Q: The target is a histidine phosphatase family protein: MLRHCGAVARTSAQDGEADRPLTAAGRVQAGLLADILAAYGPAAVLSSPSLRCMETVDPYCRRAGVAVEVVPALSEEGHAEQPGAAAELIKVLVADGTPVIVCTHRPVLPGLLAAVGRDAQPGRDHGELLLPGEFVALHVADGRVAAADRHAPYPTGG

The starting design is a 66-residue minibinder: MLEWRKSNGYYYLFYKSSKGERLVAEMRVLSNGDIDTDFTSYANRSGELAKAAIKAAEEMRKKLFQ

Structure prediction before any mutation:
Amino acid sequence: MLRHCGAVARTSAQDGEADRPLTAAGRVQAGLLADILAAYGPAAVLSSPSLRCMETVDPYCRRAGVAVEVVPALSEEGHAEQPGAAAELIKVLVADGTPVIVCTHRPVLPGLLAAVGRDAQPGRDHGELLLPGEFVALHVADGRVAAADRHAPYPTGG
Amino acid sequence: MLEWRKSNGYYYLFYKSSKGERLVAEMRVLSNGDIDTDFTSYANRSGELAKAAIKAAEEMRKKLFQ
Repeated sequence: MLRHCGAVARTSAQDGEADRPLTAAGRVQAGLLADILAAYGPAAVLSSPSLRCMETVDPYCRRAGVAVEVVPALSEEGHAEQPGAAAELIKVLVADGTPVIVCTHRPVLPGLLAAVGRDAQPGRDHGELLLPGEFVALHVADGRVAAADRHAPYPTGG
Repeated sequence: MLEWRKSNGYYYLFYKSSKGERLVAEMRVLSNGDIDTDFTSYANRSGELAKAAIKAAEEMRKKLFQ
């Protein structure tokens, strides 16, 4: 599970929210992520339709020669409309066990983690939320998550 | 270059260089036997270091799961 890299902030309006691109720093993060994600071997790519998610996975997709599958349920808008859809998808992917990269947004992530039994524990603070460009690799065995690798983003504050 | 150190039931992966050593990952065996690893931002400074750290974590997990 990957949160998109750093994107250009909007000032006040929501118009063009899906069109916010990565910053220069976000593009550096995306380039490094391609190498890091490739270390886990080949994977299919599912992404939110937002530009910032699409740009985050693009370096990996070019390197691996794979097309991105656009999944509206991974967008903030799609999640607001059907809050359970992304969680249902992740449960299917875990049951299947096929390697997949899922790129999405902060509001979608808690439901995904809960769906695989990795939700926030009582008393844990905000350190459980993924930062832009941060990801968790879930190792699936026999239809369940048996290990999780959390990767802090580069370079998000030193 | 990469070296594991065990302390208080946690496993720490260090990268050793001429400039010193830096923490790259912390691995924990959970009470249910699952293994979780946190890779630091230093681990993700280059694809080469990240790849080596991921492989080291895979090897340690295999050792701990056997």

How does it sit?

A: The structures and binding effects described here are computed predictions, not experimental findings. The binder's fourth strand pairs with the target's backbone from A146 to A152, while its aspartates meet target arginines. Its first helix lies by the loop carrying target Y154, and its second covers target I36, A39 and Y40, then reaches H139 and D149.

Q: What does S41A+N44T do in the binder's first helix?

A: Predicted affinity rises, making this design the baseline. S41 only grazes the target's loop, whereas A41 rests on target P155. T44 keeps target I36 and trades a hydrogen bond to A152's backbone for packing on Y154. Added nonpolar contact from either mutation may help.

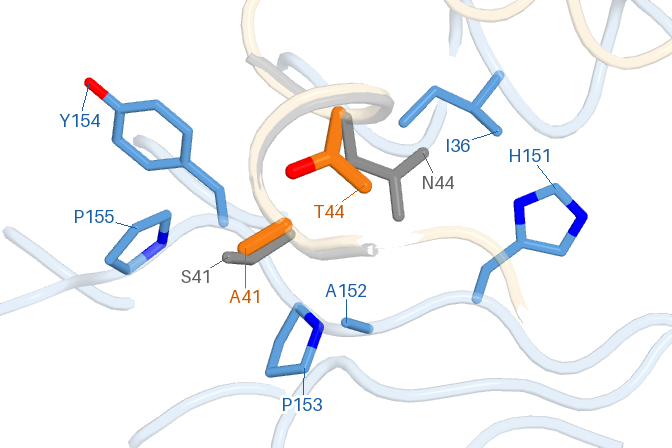
S41A+N44T near target I36, Y154 and P155, with old side chains gray, new ones orange and target residues blue. Dashes in these pictures mark polar contacts in a single prediction; only those that persist from model to model count as bonds in the text.

Q: And D38Y+R61K, in the fourth strand and second helix?

A: Predicted affinity holds level, so the baseline stays. Y38 adds packing on target R150 and A152, and K61 preserves arginine's bonds to target H139 and D149. Binder D36 loses its hydrogen bond to target A148, possibly offsetting any gain.

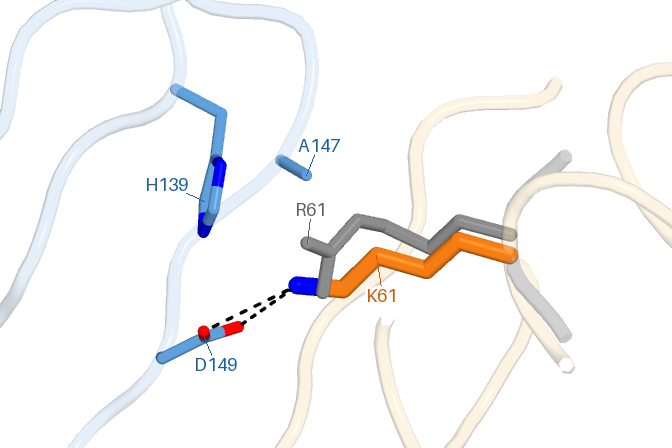
R61K beside target H139, A147 and D149.

Q: What about N8D+D38Y?

A: There is no clear change in silico. Binder loop position 8 has no lasting target contact either way, and Y38 again lies against target R150 and A152, apparently to little benefit.

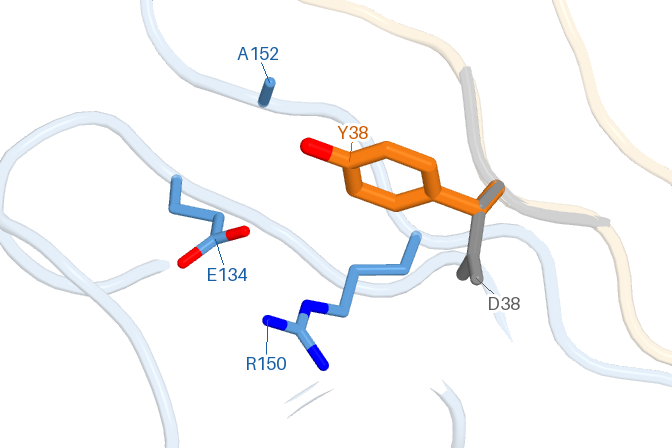
D38Y with target E134, R150 and A152.

Q: How does D34P+T44E fare?

A: It is a poorer predicted binder. Proline removes the fourth strand's salt bridges from D34 to target R118 and R144. E44 gains a hydrogen bond to target H151 but leaves Y154 and puts a charge beside nonpolar I36. Either mutation could be responsible.

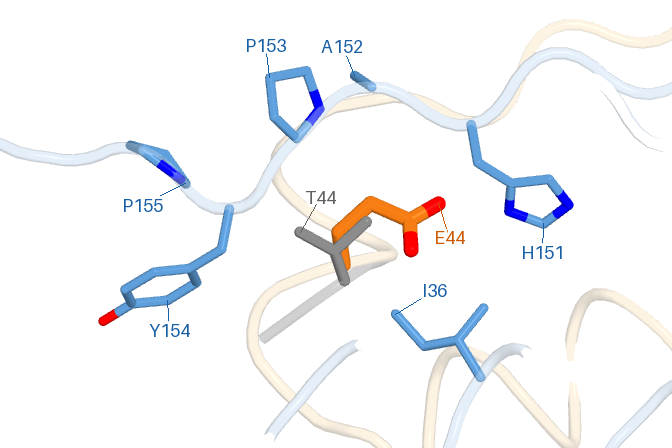
T44E near target I36, H151 and Y154.

Q: What happens with F39T+I54W?

A: Predicted affinity falls sharply, and the binder cannot be placed reliably. In the baseline, strand residue F39 and second-helix residue I54 both press on target H151, with I54 also meeting Y40. Shrinking one and enlarging the other plausibly spoils that fit.

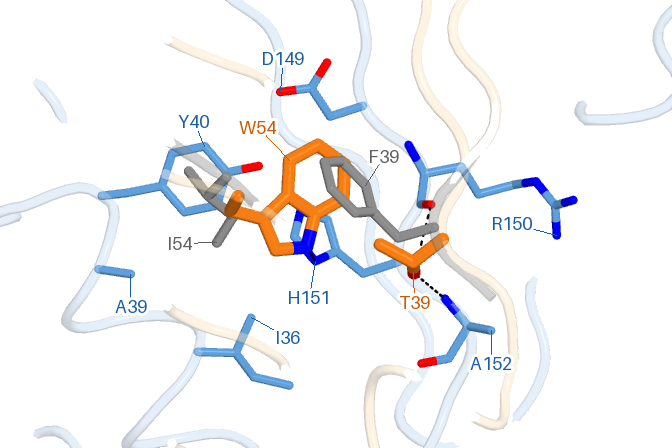
F39T+I54W around target Y40, D149 and H151.

Q: And Y15D+T44S+R45S?

A: This design outperforms in silico and becomes the baseline. S44 gives up target I36 but hydrogen-bonds to A152's backbone, and S45 settles against target Y154, which arginine only brushed. Small polar residues may suit this loop, although second-strand D15, without lasting target contact, could also contribute.

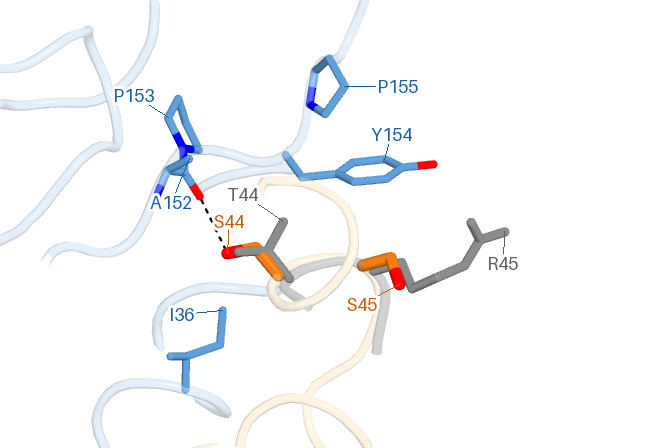
T44S+R45S beside target I36, A152 and Y154.

Q: What comes of D34P+F39I+R61E?

A: Predicted affinity decreases greatly. P34 forfeits its position's salt bridges, I39 keeps the backbone pairing but loses packing on target D149, and E61 faces that same aspartate with a negative charge. Attraction turning into repulsion probably compounds the other losses.

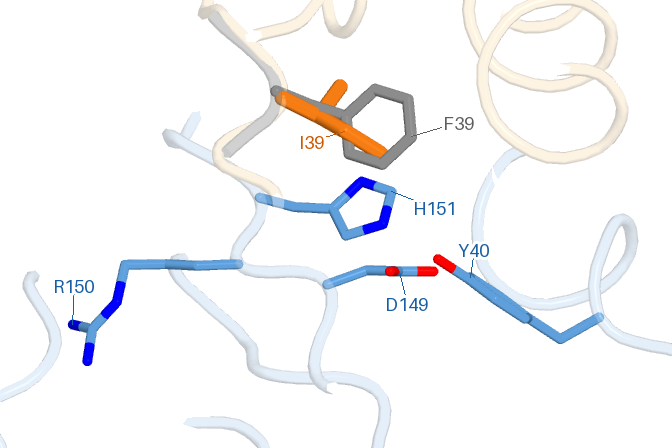
F39I among target Y40, D149 and H151.

Q: How about G47P+R61I, both in the second helix?

A: Predicted affinity is about the same. P47 gains packing on target L32 and D35, while I61 loses the bonds to target H139 and D149. The new packing, with a salt bridge from binder E26 to target R124, may compensate.

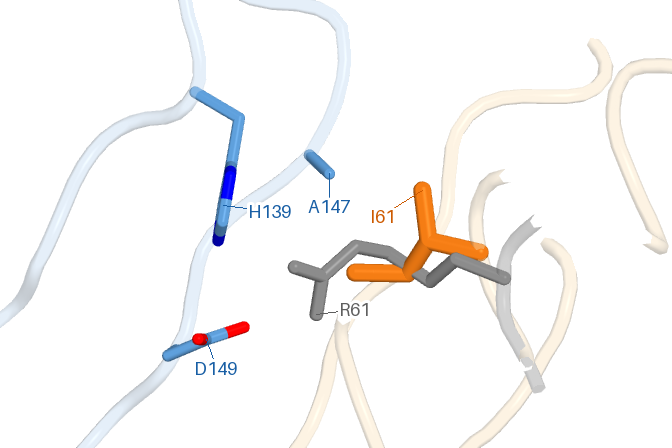
R61I near target H139, A147 and D149.

Q: What does S44T+I54M do?

A: It underperforms in silico. T44 keeps serine's contacts and adds target I36, while M54 keeps target Y40 and H151 and adds A39. These contacts don't explain the decline, though binder R28 now approaches the like-charged target R124.

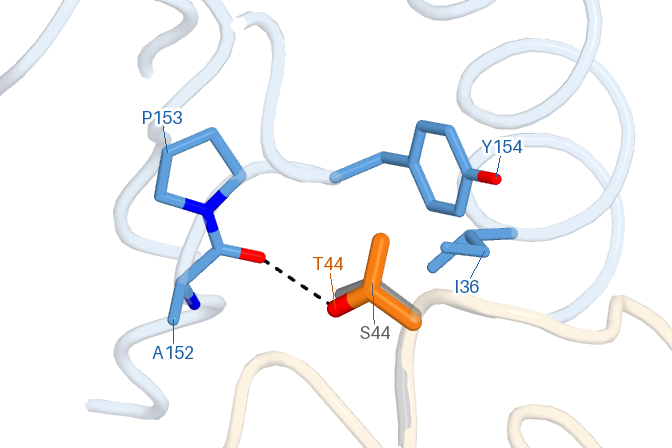
S44T with target I36, A152 and Y154.

Q: And E48K+R61K?

A: Predicted affinity barely moves. Second-helix position 48 makes no persistent target contact with either charge, and lysine again supplies the positive partner for target D149.

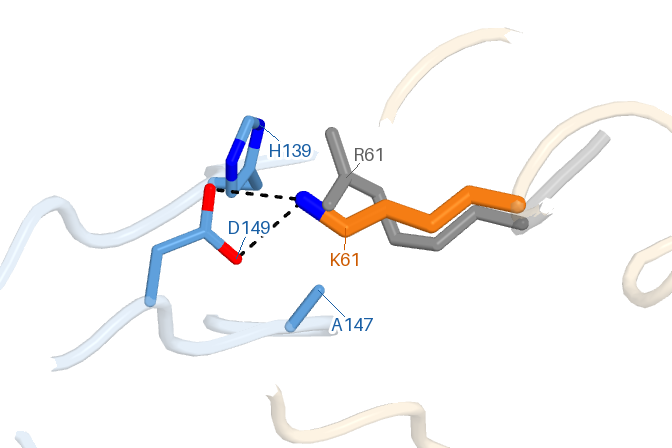
R61K alongside target H139, A147 and D149.

Q: What about D34Q+G47R?

A: It matches the baseline in silico. Q34 replaces its salt bridges with hydrogen bonds to target R118 and V145's backbone. New salt bridges, from R47 to target D35 and binder D38 to target R124, may make up the difference.

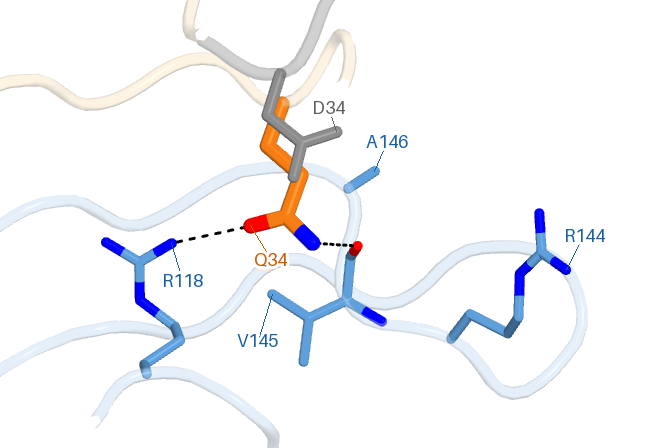
D34Q among target R118, R144 and V145.

Q: How does D36M+S45M turn out?

A: It is expected to reduce affinity. Uncharged M36 loses the strand's salt bridge to target R118 and hydrogen bond to A148, and M45 leaves target Y154. Binder F39 and S44 also lose their hydrogen bonds to target A152, suggesting a wider loosening.

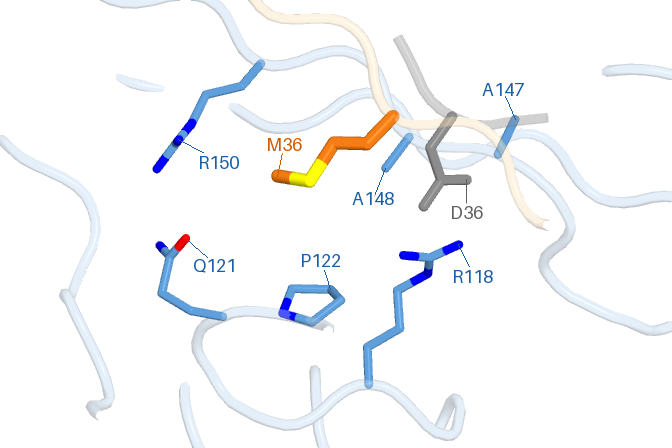
D36M near target R118, A148 and R150.

Q: And F39L+A50E+R61K?

A: This is a far poorer predicted binder, with no dependable bound arrangement. Second-helix A50 normally sits against target I36, where glutamate would probably be unwelcome, and leucine removes F39's aromatic ring. R61K is tolerated in earlier designs, so suspicion falls mainly on the other two.

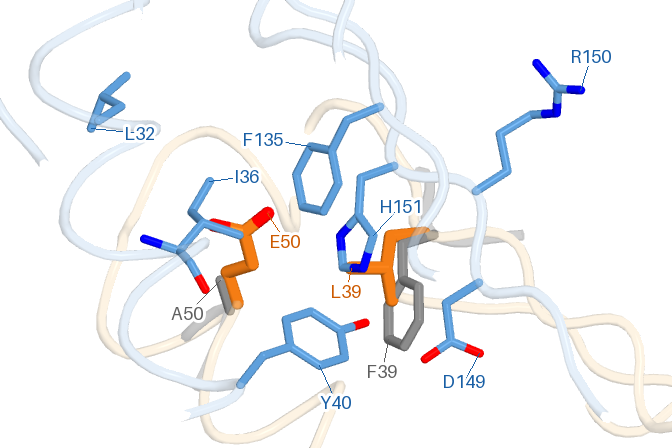
F39L+A50E overlaid on the baseline's pose, near target I36, Y40 and H151.

Q: What follows from A41I+A50Y+R61S?

A: Predicted affinity falls steeply. Y50 still meets target I36, but the binder shifts, perhaps to accommodate the ring. I41 only skims target P153, S61 loses target H139 and D149, and binder S44 releases target A152 and Y154.

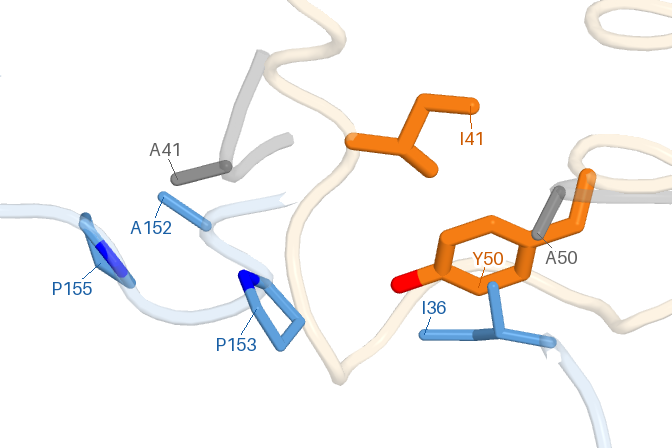
A41I+A50Y with target I36, P153 and P155.

Q: What about A41G+G47N+R61M?

A: Predicted affinity decreases. N47 gains a hydrogen bond to target D35, but M61, though still against target H139, cannot form a salt bridge with D149. G41 touches the target's loop as lightly as alanine and may make the first helix less stable.

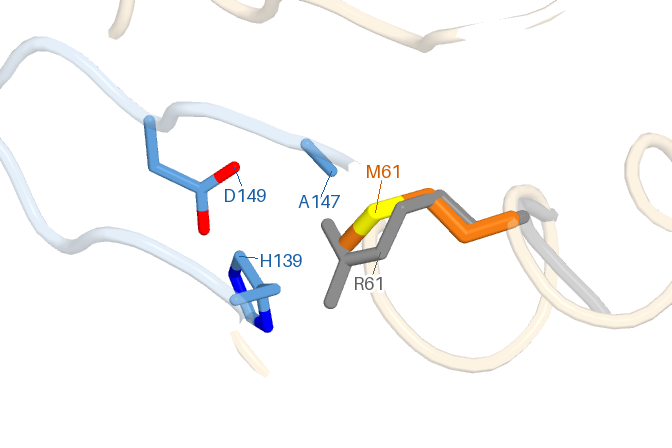
R61M beside target H139, A147 and D149.

Q: How does A41R+F65R fare?

A: Predicted affinity increases, and this becomes the baseline. R41 lies against target Y154, which alanine hardly reached. At the second helix's end, R65 hydrogen-bonds to target A146's backbone, where phenylalanine had no stable contact. Arginine's reach may help at either site, despite a lost backbone bond between binder I35 and target A148.

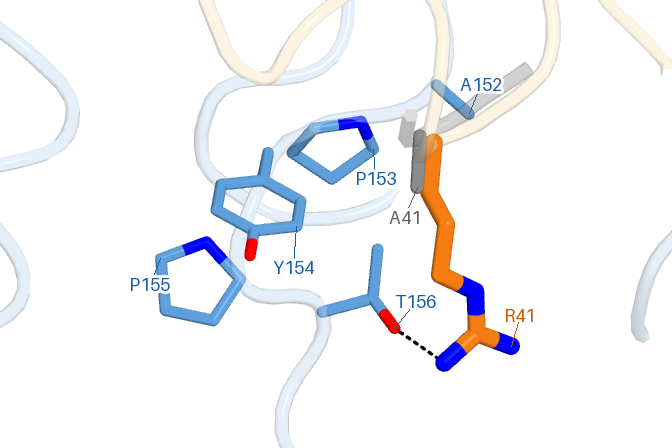
A41R near target P153, Y154 and P155.

Q: And G47Y+R61K?

A: The design underperforms in silico. Y47 gains packing on target D35, while K61 retains the salt bridge to target D149 but loses H139. Given lysine's earlier neutral showings, the bulky tyrosine may be the cause, but neither mutation is isolated.

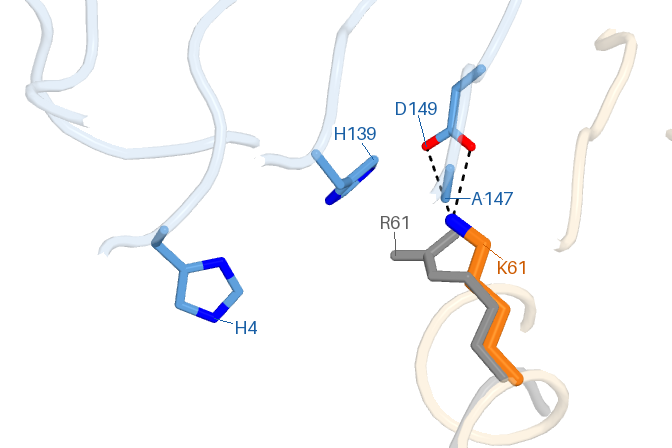
R61K with target H4, H139 and D149.

Q: What does R41S+S45R do?

A: Predicted affinity is essentially unchanged, and the baseline stands. S41 largely lets go of target Y154, while R45 maintains serine's contact with it. An arginine at 41 therefore seems dispensable, at least with one at 45.

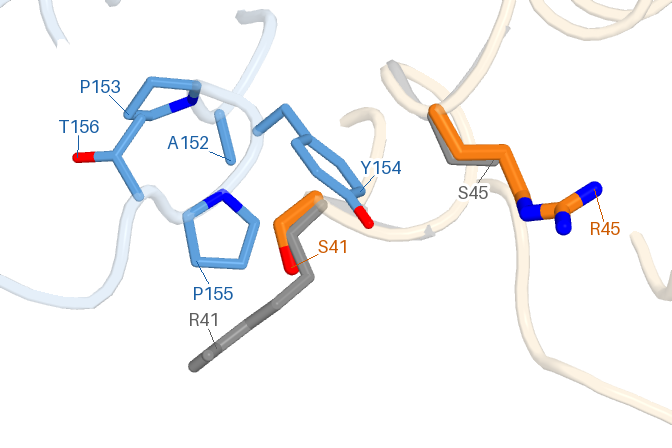
R41S+S45R beside target P153, Y154 and P155.

Q: And S44V+S46Y?

A: It is a much poorer predicted binder. V44 contacts target I36 and A152 but lacks the hydroxyl to bond with A152's backbone. In the binder's adjoining loop, Y46 loses serine's faint contact with target L32. The missing hydrogen bond may matter, though tyrosine could also disturb the loop.

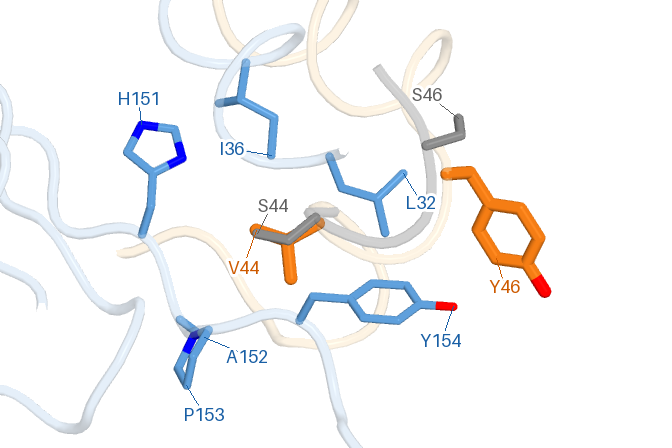
S44V+S46Y near target L32, I36 and A152.

Q: Which design is best overall?

A: The baseline established by A41R+F65R, which differs from the start by Y15D+S41R+N44S+R45S+F65R. It is a far better predicted binder than the starting design, with a confidently modelled interface.

Its sequence is: MLEWRKSNGYYYLFDKSSKGERLVAEMRVLSNGDIDTDFTRYASSSGELAKAAIKAAEEMRKKLRQ

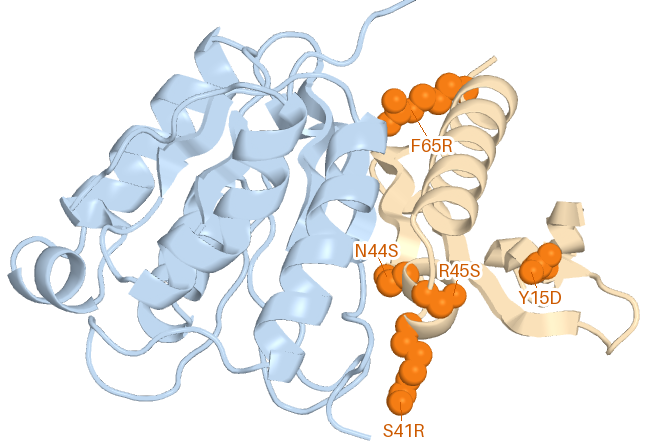
The whole final complex, with the target pale blue, the binder pale orange and side chains that differ from the start as orange spheres.

Q: What does this target want from a binder?

A: The predictions favor a strand that pairs with the target's backbone through binder I35, T37 and F39, with aspartates at 34, 36 and 38 facing target R118, R124, R144 and R150. Beside it, they favor aromatic F39, small A50 and aliphatic I54 over target I36, Y40 and H151.

Along the target's loop, the preferred arrangement has serine at binder position 44 bonding to target A152, with positions 41 and 45 against target Y154. A positive residue at binder position 61 suits target D149, although one design does as well without it, and R65 reaches target A146's backbone.

Since the mutations come in groups, individual blame is uncertain. Still, the predictions argue against replacing F39, enlarging A50 or I54, putting proline at 34, removing the charge at 36, making 61 acidic, or placing valine or glutamate at 44.